User: The target is a response regulator transcription factor from Cellulomonas, possibly just one domain of it, and the binder is a 63-residue minibinder.

Target: MRAGEQVLDPKVTGVVVSQWRAWAAGRSTPEPSGGGGLALAVASLTQREREVLIAVARGGSNPDVADQLGVGEATVKAHVHALLRKLGCTTRTQLVVAAYESGLITVGH

Starting design: PSPAEIRAKMRIIRADIRIHRRTARVYRRQLGGGERDAAMRLIRNLIDWDREYLADLRAELAQ

Predicted complex (target, then binder):
């Protein structure tokens, strides 16, 4: 049971769906074995990686995430690149989609 | 990463920017107040990241 989960504004859902379709169409990779089953890949993230992913999915800029985590922006950029590799994503938008598709963050009212 | 892989990533990123620009126009019309501000901030942040990453990839391609 996941009480208190983060929610994205329902009107931004269209952005997520459109980007997910573009992400899927732009990848000619095998089943998400490299990015792993998405749920499995997200479950394997370190706590720091998970914190960065959540902040990114909430729409945080690199400066916002850096302030939130008490690190430099270069460090945030490195974490985002690591997330792209681990989740098999190319864009920050795809990271947002991955957070929602994996259940890490849910869309609701 | 090979030059072909870099260019493929760049194509995906450019497409992402185009989609975000279109989405921003829709949300500017459909939302108001704080919801519109939040949506525009999210979209701007996604575009800014895409532009920065695209610049990094262009530099990598040029060596």
């Amino acid at each position: 049971m996941r009480a208190g989960e983060q929610v994205l504004d329902p009107k931004v859902t269209g952005v997520v769906v459109s980007q997910w379709r573009a992400w899927a169409a732009g990848r000619s990779t095998p089943e998400p074995s490299g990015g792993g089953g998405l749920a499995l890949a997200v479950a394997s993230l370190t706590q720091r990686e998970r914190e960065v992913l959540i902040a990114v999915a909430r729409g945080g800029s690199n400066p916002d995430v850096a302030d939130q985590l008490g690190v430099g922006e270069a460090t945030v950029k490195a974490h985002v690149h690591a997330l792209l590799r681990k989740l098999g994503c190319t864009t920050r938008t795809q990271l947002v989609v991955a957070a929602y598709e994996s259940g890490l963050i849910t869309v609701g009212h | 990463p090979s030059p072909a892989e870099i260019r493929a990533k760049m194509r995906i990123i450019r497409a992402d920017i185009r989609i975000h620009r279109r989405t921003a126009r829709v949300y500017r019309r459909q939302l108001g107040g704080g919801e519109r501000d939040a949506a525009m901030r999210l979209i701007r942040n996604l575009i800014d990241w895409d532009r920065e990453y695209l610049a990094d990839l262009r530099a990598e391609l040029a060596q």

How does the design sit?

Expert: Every structure and binding effect here is computed from modelled interfaces, not measured. On the binder's first helix, Lys9, Ile12 and Ile13 gather around target Thr90, Asp16 and His20 hydrogen-bond to target Thr93, and Tyr27 rests on target Val15. On its second helix, Leu42 meets target Leu8, Leu46 and Trp49 lie against target Arg92, and Glu52 and Asp56 form salt bridges with target Lys77.

User: Which way does affinity move if the binder takes H20Y and E52D?

Expert: Sharply downward, in the prediction. No reliable pose emerges. Tyrosine may crowd target Thr93, and the shorter aspartate may fall short of target Lys77, but the effects cannot be separated.

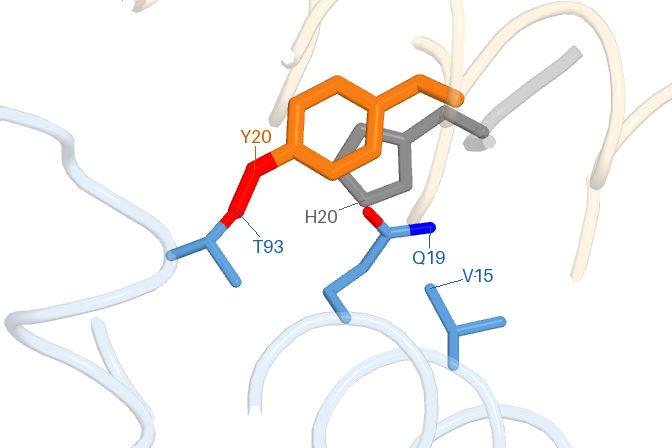
H20Y near target Val15, Gln19 and Thr93, with the old side chain gray, the new one orange and target residues blue. Each close-up shows one of several predicted models, with close polar atoms joined by dashes; some don't hold up in repeat predictions, and the text doesn't count them.

User: Would a variant with H20N and L42M bind better or worse than the start?

Expert: Far better, as modelled. Asn20 keeps the hydrogen bond to target Thr93 with less bulk. Met42 leaves target Leu8 for Gly59 and Val96, a site its flexible, nonpolar chain plausibly suits. The changes share the credit, and this variant becomes the parent.

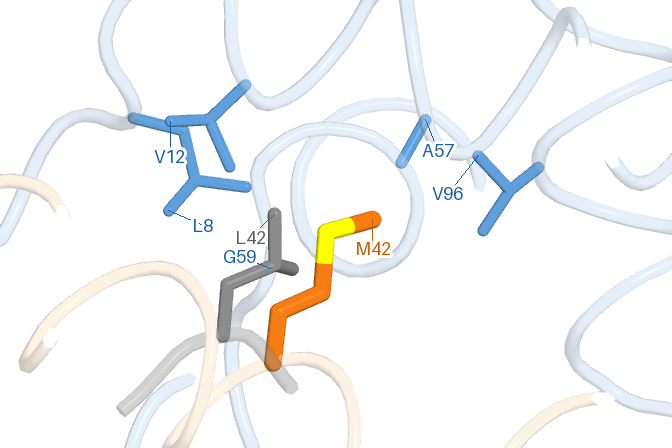
L42M with target Leu8, Gly59 and Val96.

User: Do N20H and E35D tighten or loosen the complex?

Expert: They loosen the modelled complex greatly. His20 bonds to and presses against target Thr93 again, while Asp35 withdraws from target Asp9 and only grazes Val12. This hints that asparagine fits better than histidine, though Asp35 could be responsible.

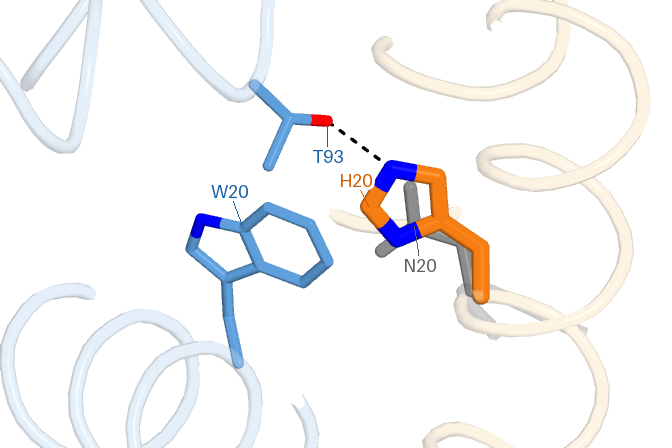
N20H with target Trp20 and Thr93.

User: If the parent acquires I12Y, D16L and A39G, where would binding go?

Expert: Far down, the model predicts, with no dependable pose. Tyrosine adds bulk where Ile12 meets target Thr90, and leucine cannot replace Asp16's hydrogen bond to target Thr93. Glycine may also weaken the second helix.

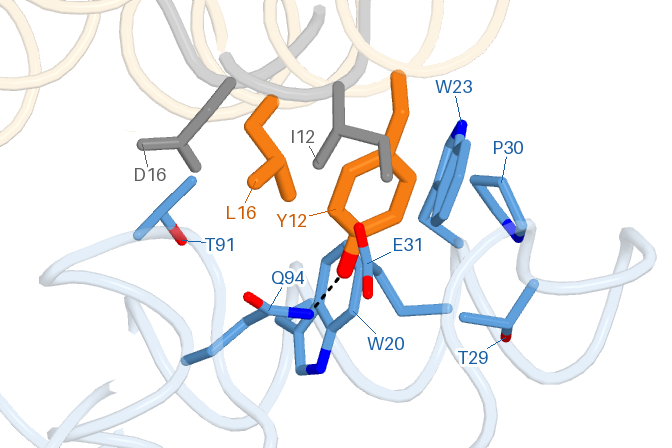
I12Y and D16L with target Trp20, Trp23, Thr91 and Gln94.

User: Verdict on I13V, T23I and N45S?

Expert: Predicted to be detrimental. Ile23 gains packing on target Gln19, but Val13 loses target Thr90. Ser45 keeps the backbone bond to target Gly59 while losing Ser61. Shortening these side chains may cost more than Ile23 adds.

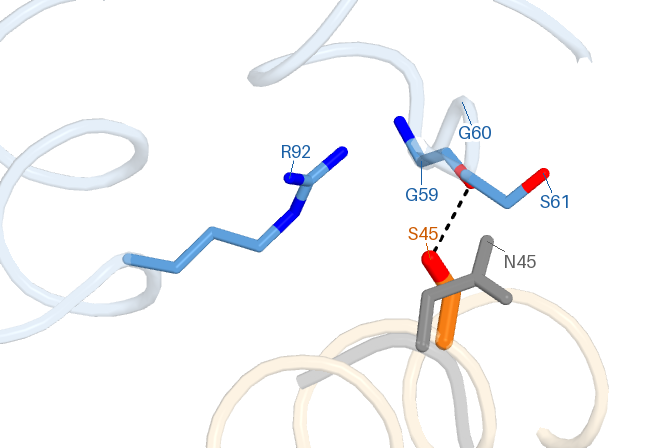
N45S with target Gly59, Gly60, Ser61 and Arg92.

User: Which way does affinity move with K9Q, A15L and D50L?

Expert: The prediction falls steeply, and the pose is unresolved. In the parent, Lys9 touches target Thr90, Ala15 touches target Trp23, and Asp50 skims target Thr91 and Arg92. Leucine may suit that last, polar spot poorly.

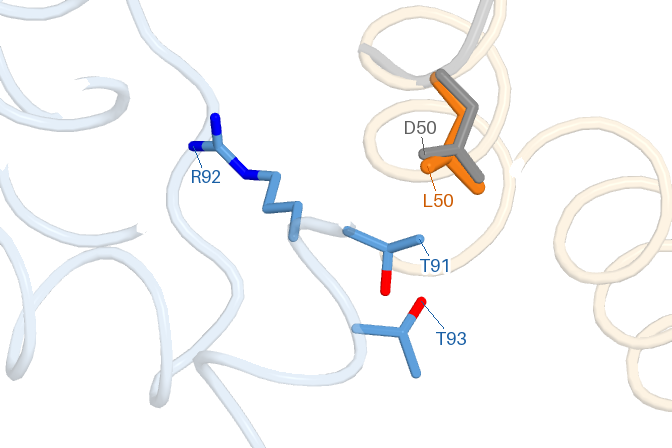
D50L, laid onto the parent's pose, with target Thr91, Arg92 and Thr93.

User: Would L31F, M42I and L46Y bind better or worse than the parent?

Expert: Much worse, as computed, and the binder shifts. Phe31, in the loop, finds no lasting contact. Ile42 trades target Gly59 and Val96 for Val12, while Tyr46 trades target Arg92 and Thr93 for Val16 and Val96. The new shapes may not fit the original seating.

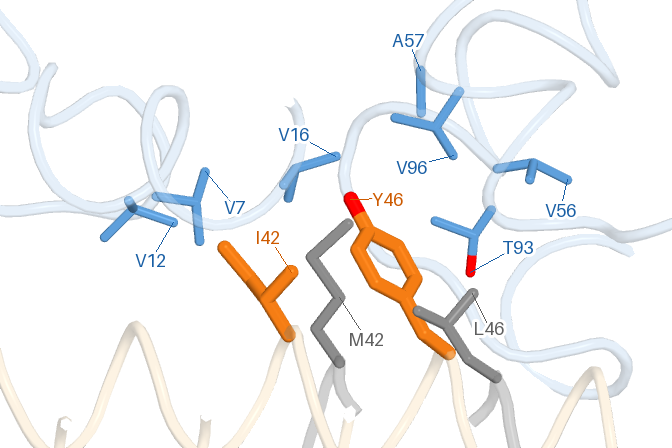
L46Y and M42I with target Val12, Val16, Thr93 and Val96.

User: Do K9N and E35F tighten or loosen the complex?

Expert: They loosen it in the model. Asn9 still touches target Thr90, and Phe35 replaces a like-charge encounter with target Asp9 by packing on Val12 and Val15. That looks favorable, so the contacts leave the loss unexplained.

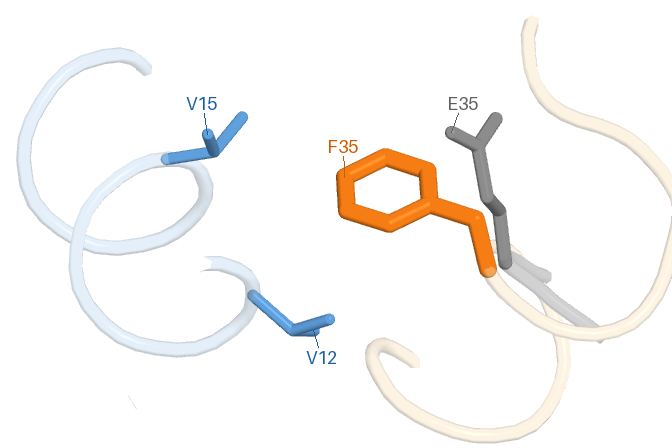
E35F with target Val12 and Val15, the old binder laid onto the new pose.

User: Suppose the parent acquires D16S and L46Q. Where would binding go?

Expert: It is expected to drop a long way, with no trustworthy pose. Both parent residues touch target Thr93. Serine may be too short for Asp16's hydrogen bond, and glutamine too polar for Leu46's packing.

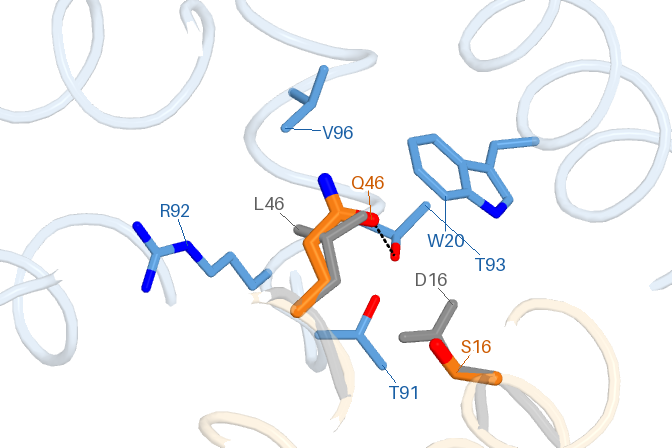
L46Q and D16S with target Thr91, Arg92 and Thr93.

User: Verdict on I19W, N20I and W49I?

Expert: Strongly detrimental in the prediction, which yields no settled pose. The variant adds bulk against target Trp23, removes Asn20's bond to target Thr93, and replaces the ring spanning target Lys77, Val80, His81 and Arg92. No single cause stands out.

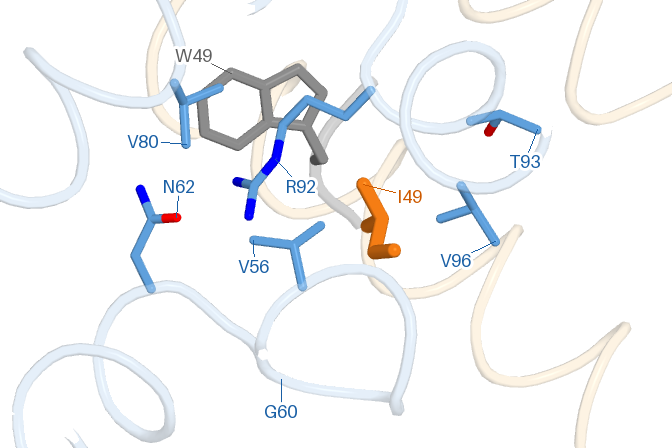
W49I with target Asn62, Val80 and Arg92.

User: Which way does affinity move with I12S and L46K?

Expert: Far downward, as computed, and the binder has no clear placement. Serine gives up nonpolar bulk beside target Thr90, and lysine brings a positive charge toward target Arg92. Either could hurt.

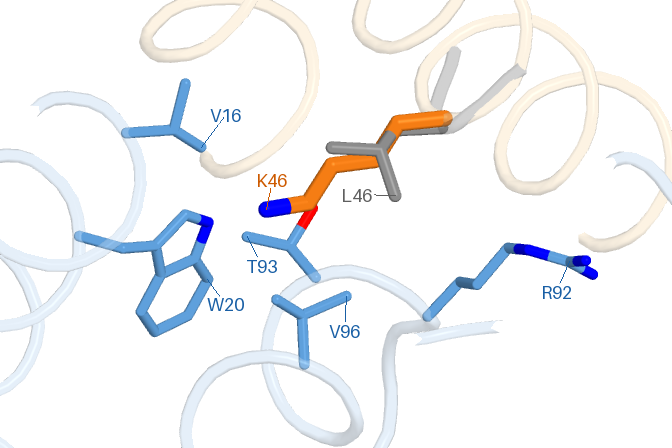
L46K, laid onto the parent's pose, with target Arg92, Thr93 and Val96.

User: Would I12P, I19Y and Y27H bind better or worse?

Expert: Far worse, by prediction. Tyr19 adds a backbone bond to target Gln19, but Pro12 only brushes target Thr90 and His27 loses firm contact with target Val15. Proline may distort the first helix, since Lys9 also leaves target Thr90.

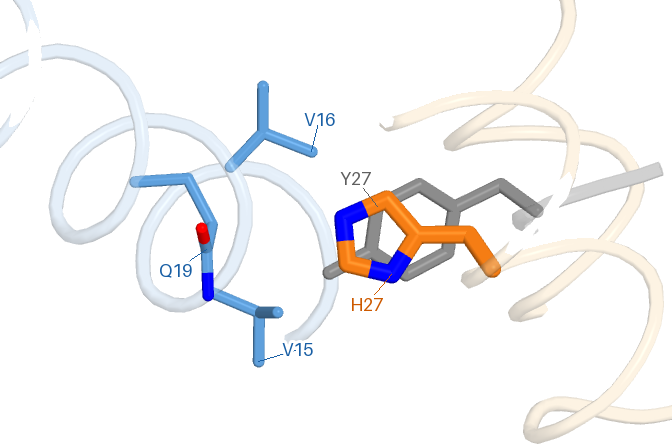
Y27H with target Val15, Val16 and Gln19.

User: Do T23S and Y53M tighten or loosen the complex?

Expert: The modelled complex loosens. Ser23 gains a hydrogen bond to target Gln19, while Met53 moves from target His81 to Leu84. Losing the aromatic contact with that histidine may outweigh the new bond.

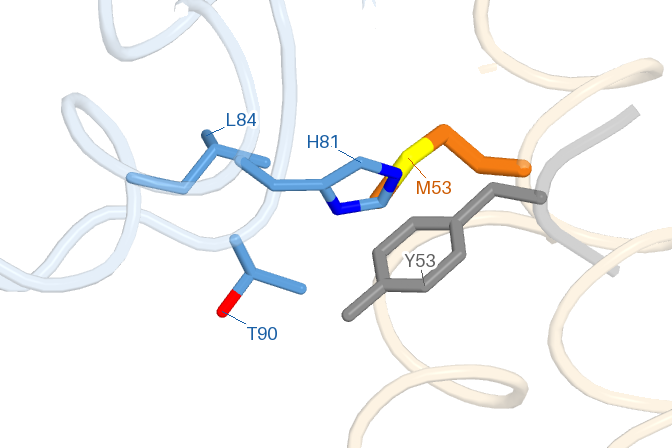
Y53M with target His81, Leu84 and Thr90.

User: If the parent acquires A15E and N20L, where would binding go?

Expert: Probably nowhere; the prediction stays about flat, and the parent is kept. Glu15 touches target Trp23 as alanine does. Leu20 gives up the bond to target Thr93 and packs on Trp20, suggesting that this bond is replaceable.

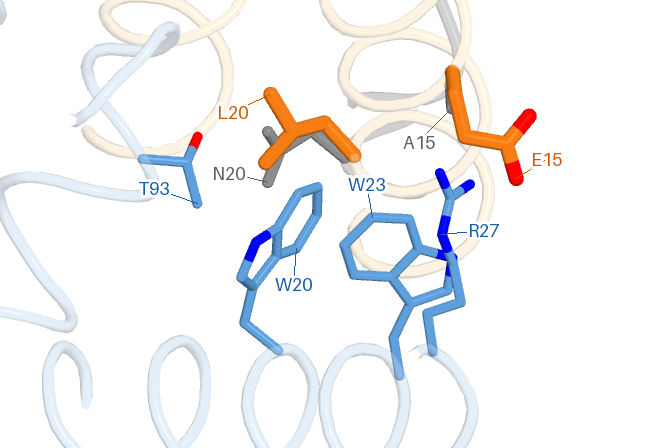
N20L and A15E with target Trp20, Trp23 and Thr93.

User: Verdict on K9H, I19V and L46H?

Expert: Predicted to be very detrimental. Val19 stays on target Trp23, and His46 gains a bond to target Thr93. However, His9 and Ile12 slip from target Thr90, Asp16 loses Thr91, and Asn20 loses its bond to Thr93. His46 may be displacing the first helix.

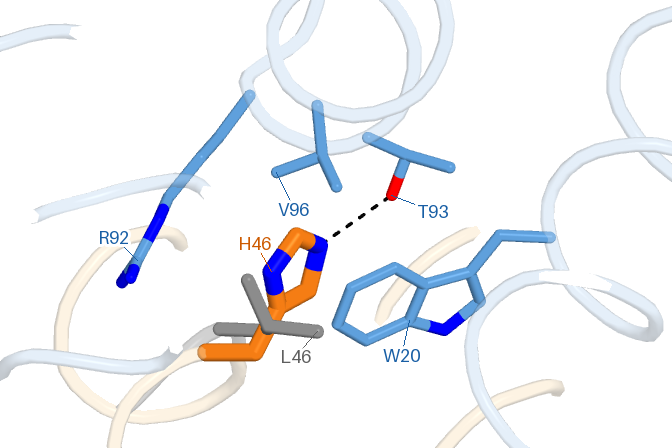
L46H with target Trp20, Arg92, Thr93 and Val96.

User: Which way does affinity move with Y27L and L46F?

Expert: Downward, the model says. Leu27 keeps target Val15 and adds Val12. Phe46 leaves target Arg92 for Val96, which Met42 then no longer touches, so the ring may be crowding its neighbor.

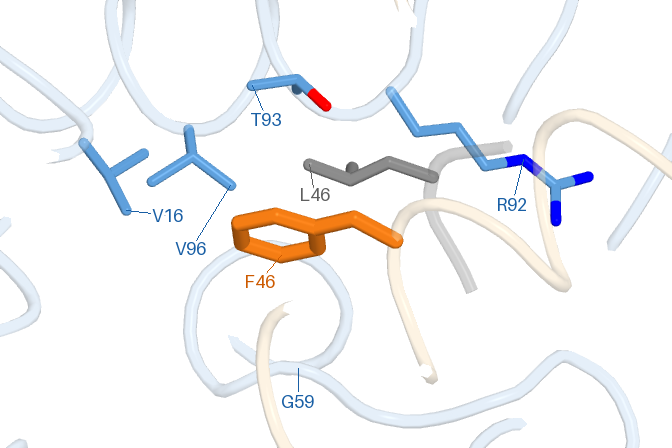
L46F with target Arg92, Thr93 and Val96.

User: Would A15R, Y27L and W49G bind better or worse?

Expert: Better, as predicted, and this variant becomes the parent. Leu27 spreads across target Val15, Val16 and Gln19, while Arg15 leaves target Trp23 and just grazes Ser28. Gly49 abandons nearly all the tryptophan's contacts, yet Asp16 gains a bond to target Thr91 and Ile19 reaches target Trp20 and Ala24. Removing bulk may let the first helix settle closer, though no change is isolated.

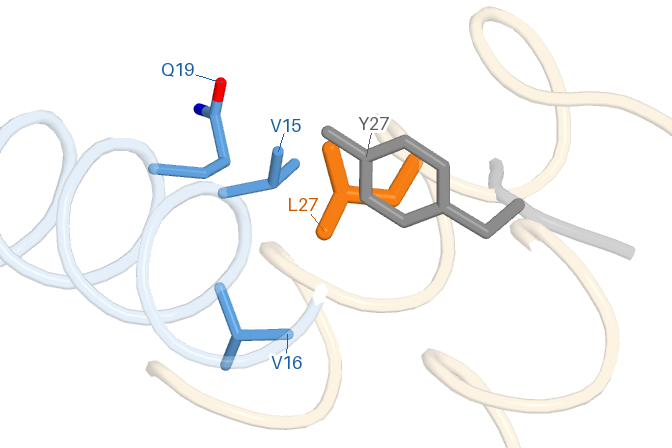
Y27L with target Val15, Val16 and Gln19.

User: Which design comes out best overall?

Expert: That last variant, carrying A15R, H20N, Y27L, L42M and W49G. It has a confidently modelled interface and is predicted to bind far better than the start.

Final design: PSPAEIRAKMRIIRRDIRINRRTARVLRRQLGGGERDAAMRMIRNLIDGDREYLADLRAELAQ

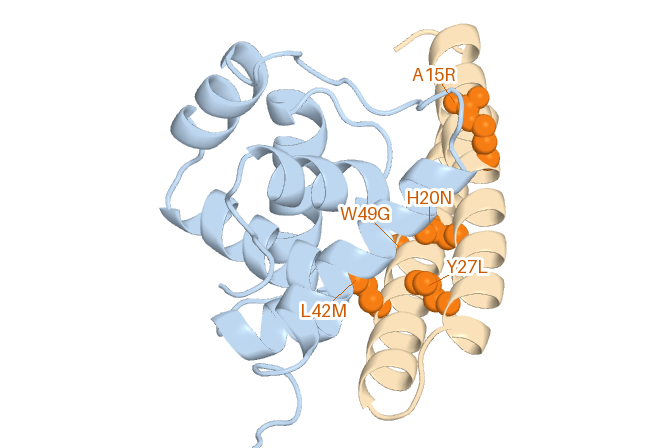
The final complex, with the target pale blue, the binder pale orange and side chains that differ from the start as orange spheres.

User: What does this target want from a binder?

Expert: The predictions favor a polar center surrounded by nonpolar packing, although every variant combines changes, so single-position lessons are inferences. Binder Asp16 hydrogen-bonds to target Trp20, Thr91 and Thr93, supported by Asn20, where leucine also seems tolerable. Binder Lys9, Ile12 and Ile13 cover target Thr90.

Aliphatic side chains suit the surrounding surface: Ile19 on target Trp20 and Trp23, Leu27 on target Val15 and Val16, Met42 by target Gly59 and Val96, and Leu46 against target Arg92 and Thr93. Further along, the models favor keeping Asn45 on the target's Gly59 backbone, aromatic Tyr53 on target His81, and acidic Asp56 beside target Lys77. Position 49 needs no large side chain in this design.

The predictions argue against rings at binder position 20, aromatic, polar or charged replacements for Leu46, and disturbing Ile12 or Asp16. Extra contacts alone are a poor guide, since several variants gain them and are still predicted to bind worse.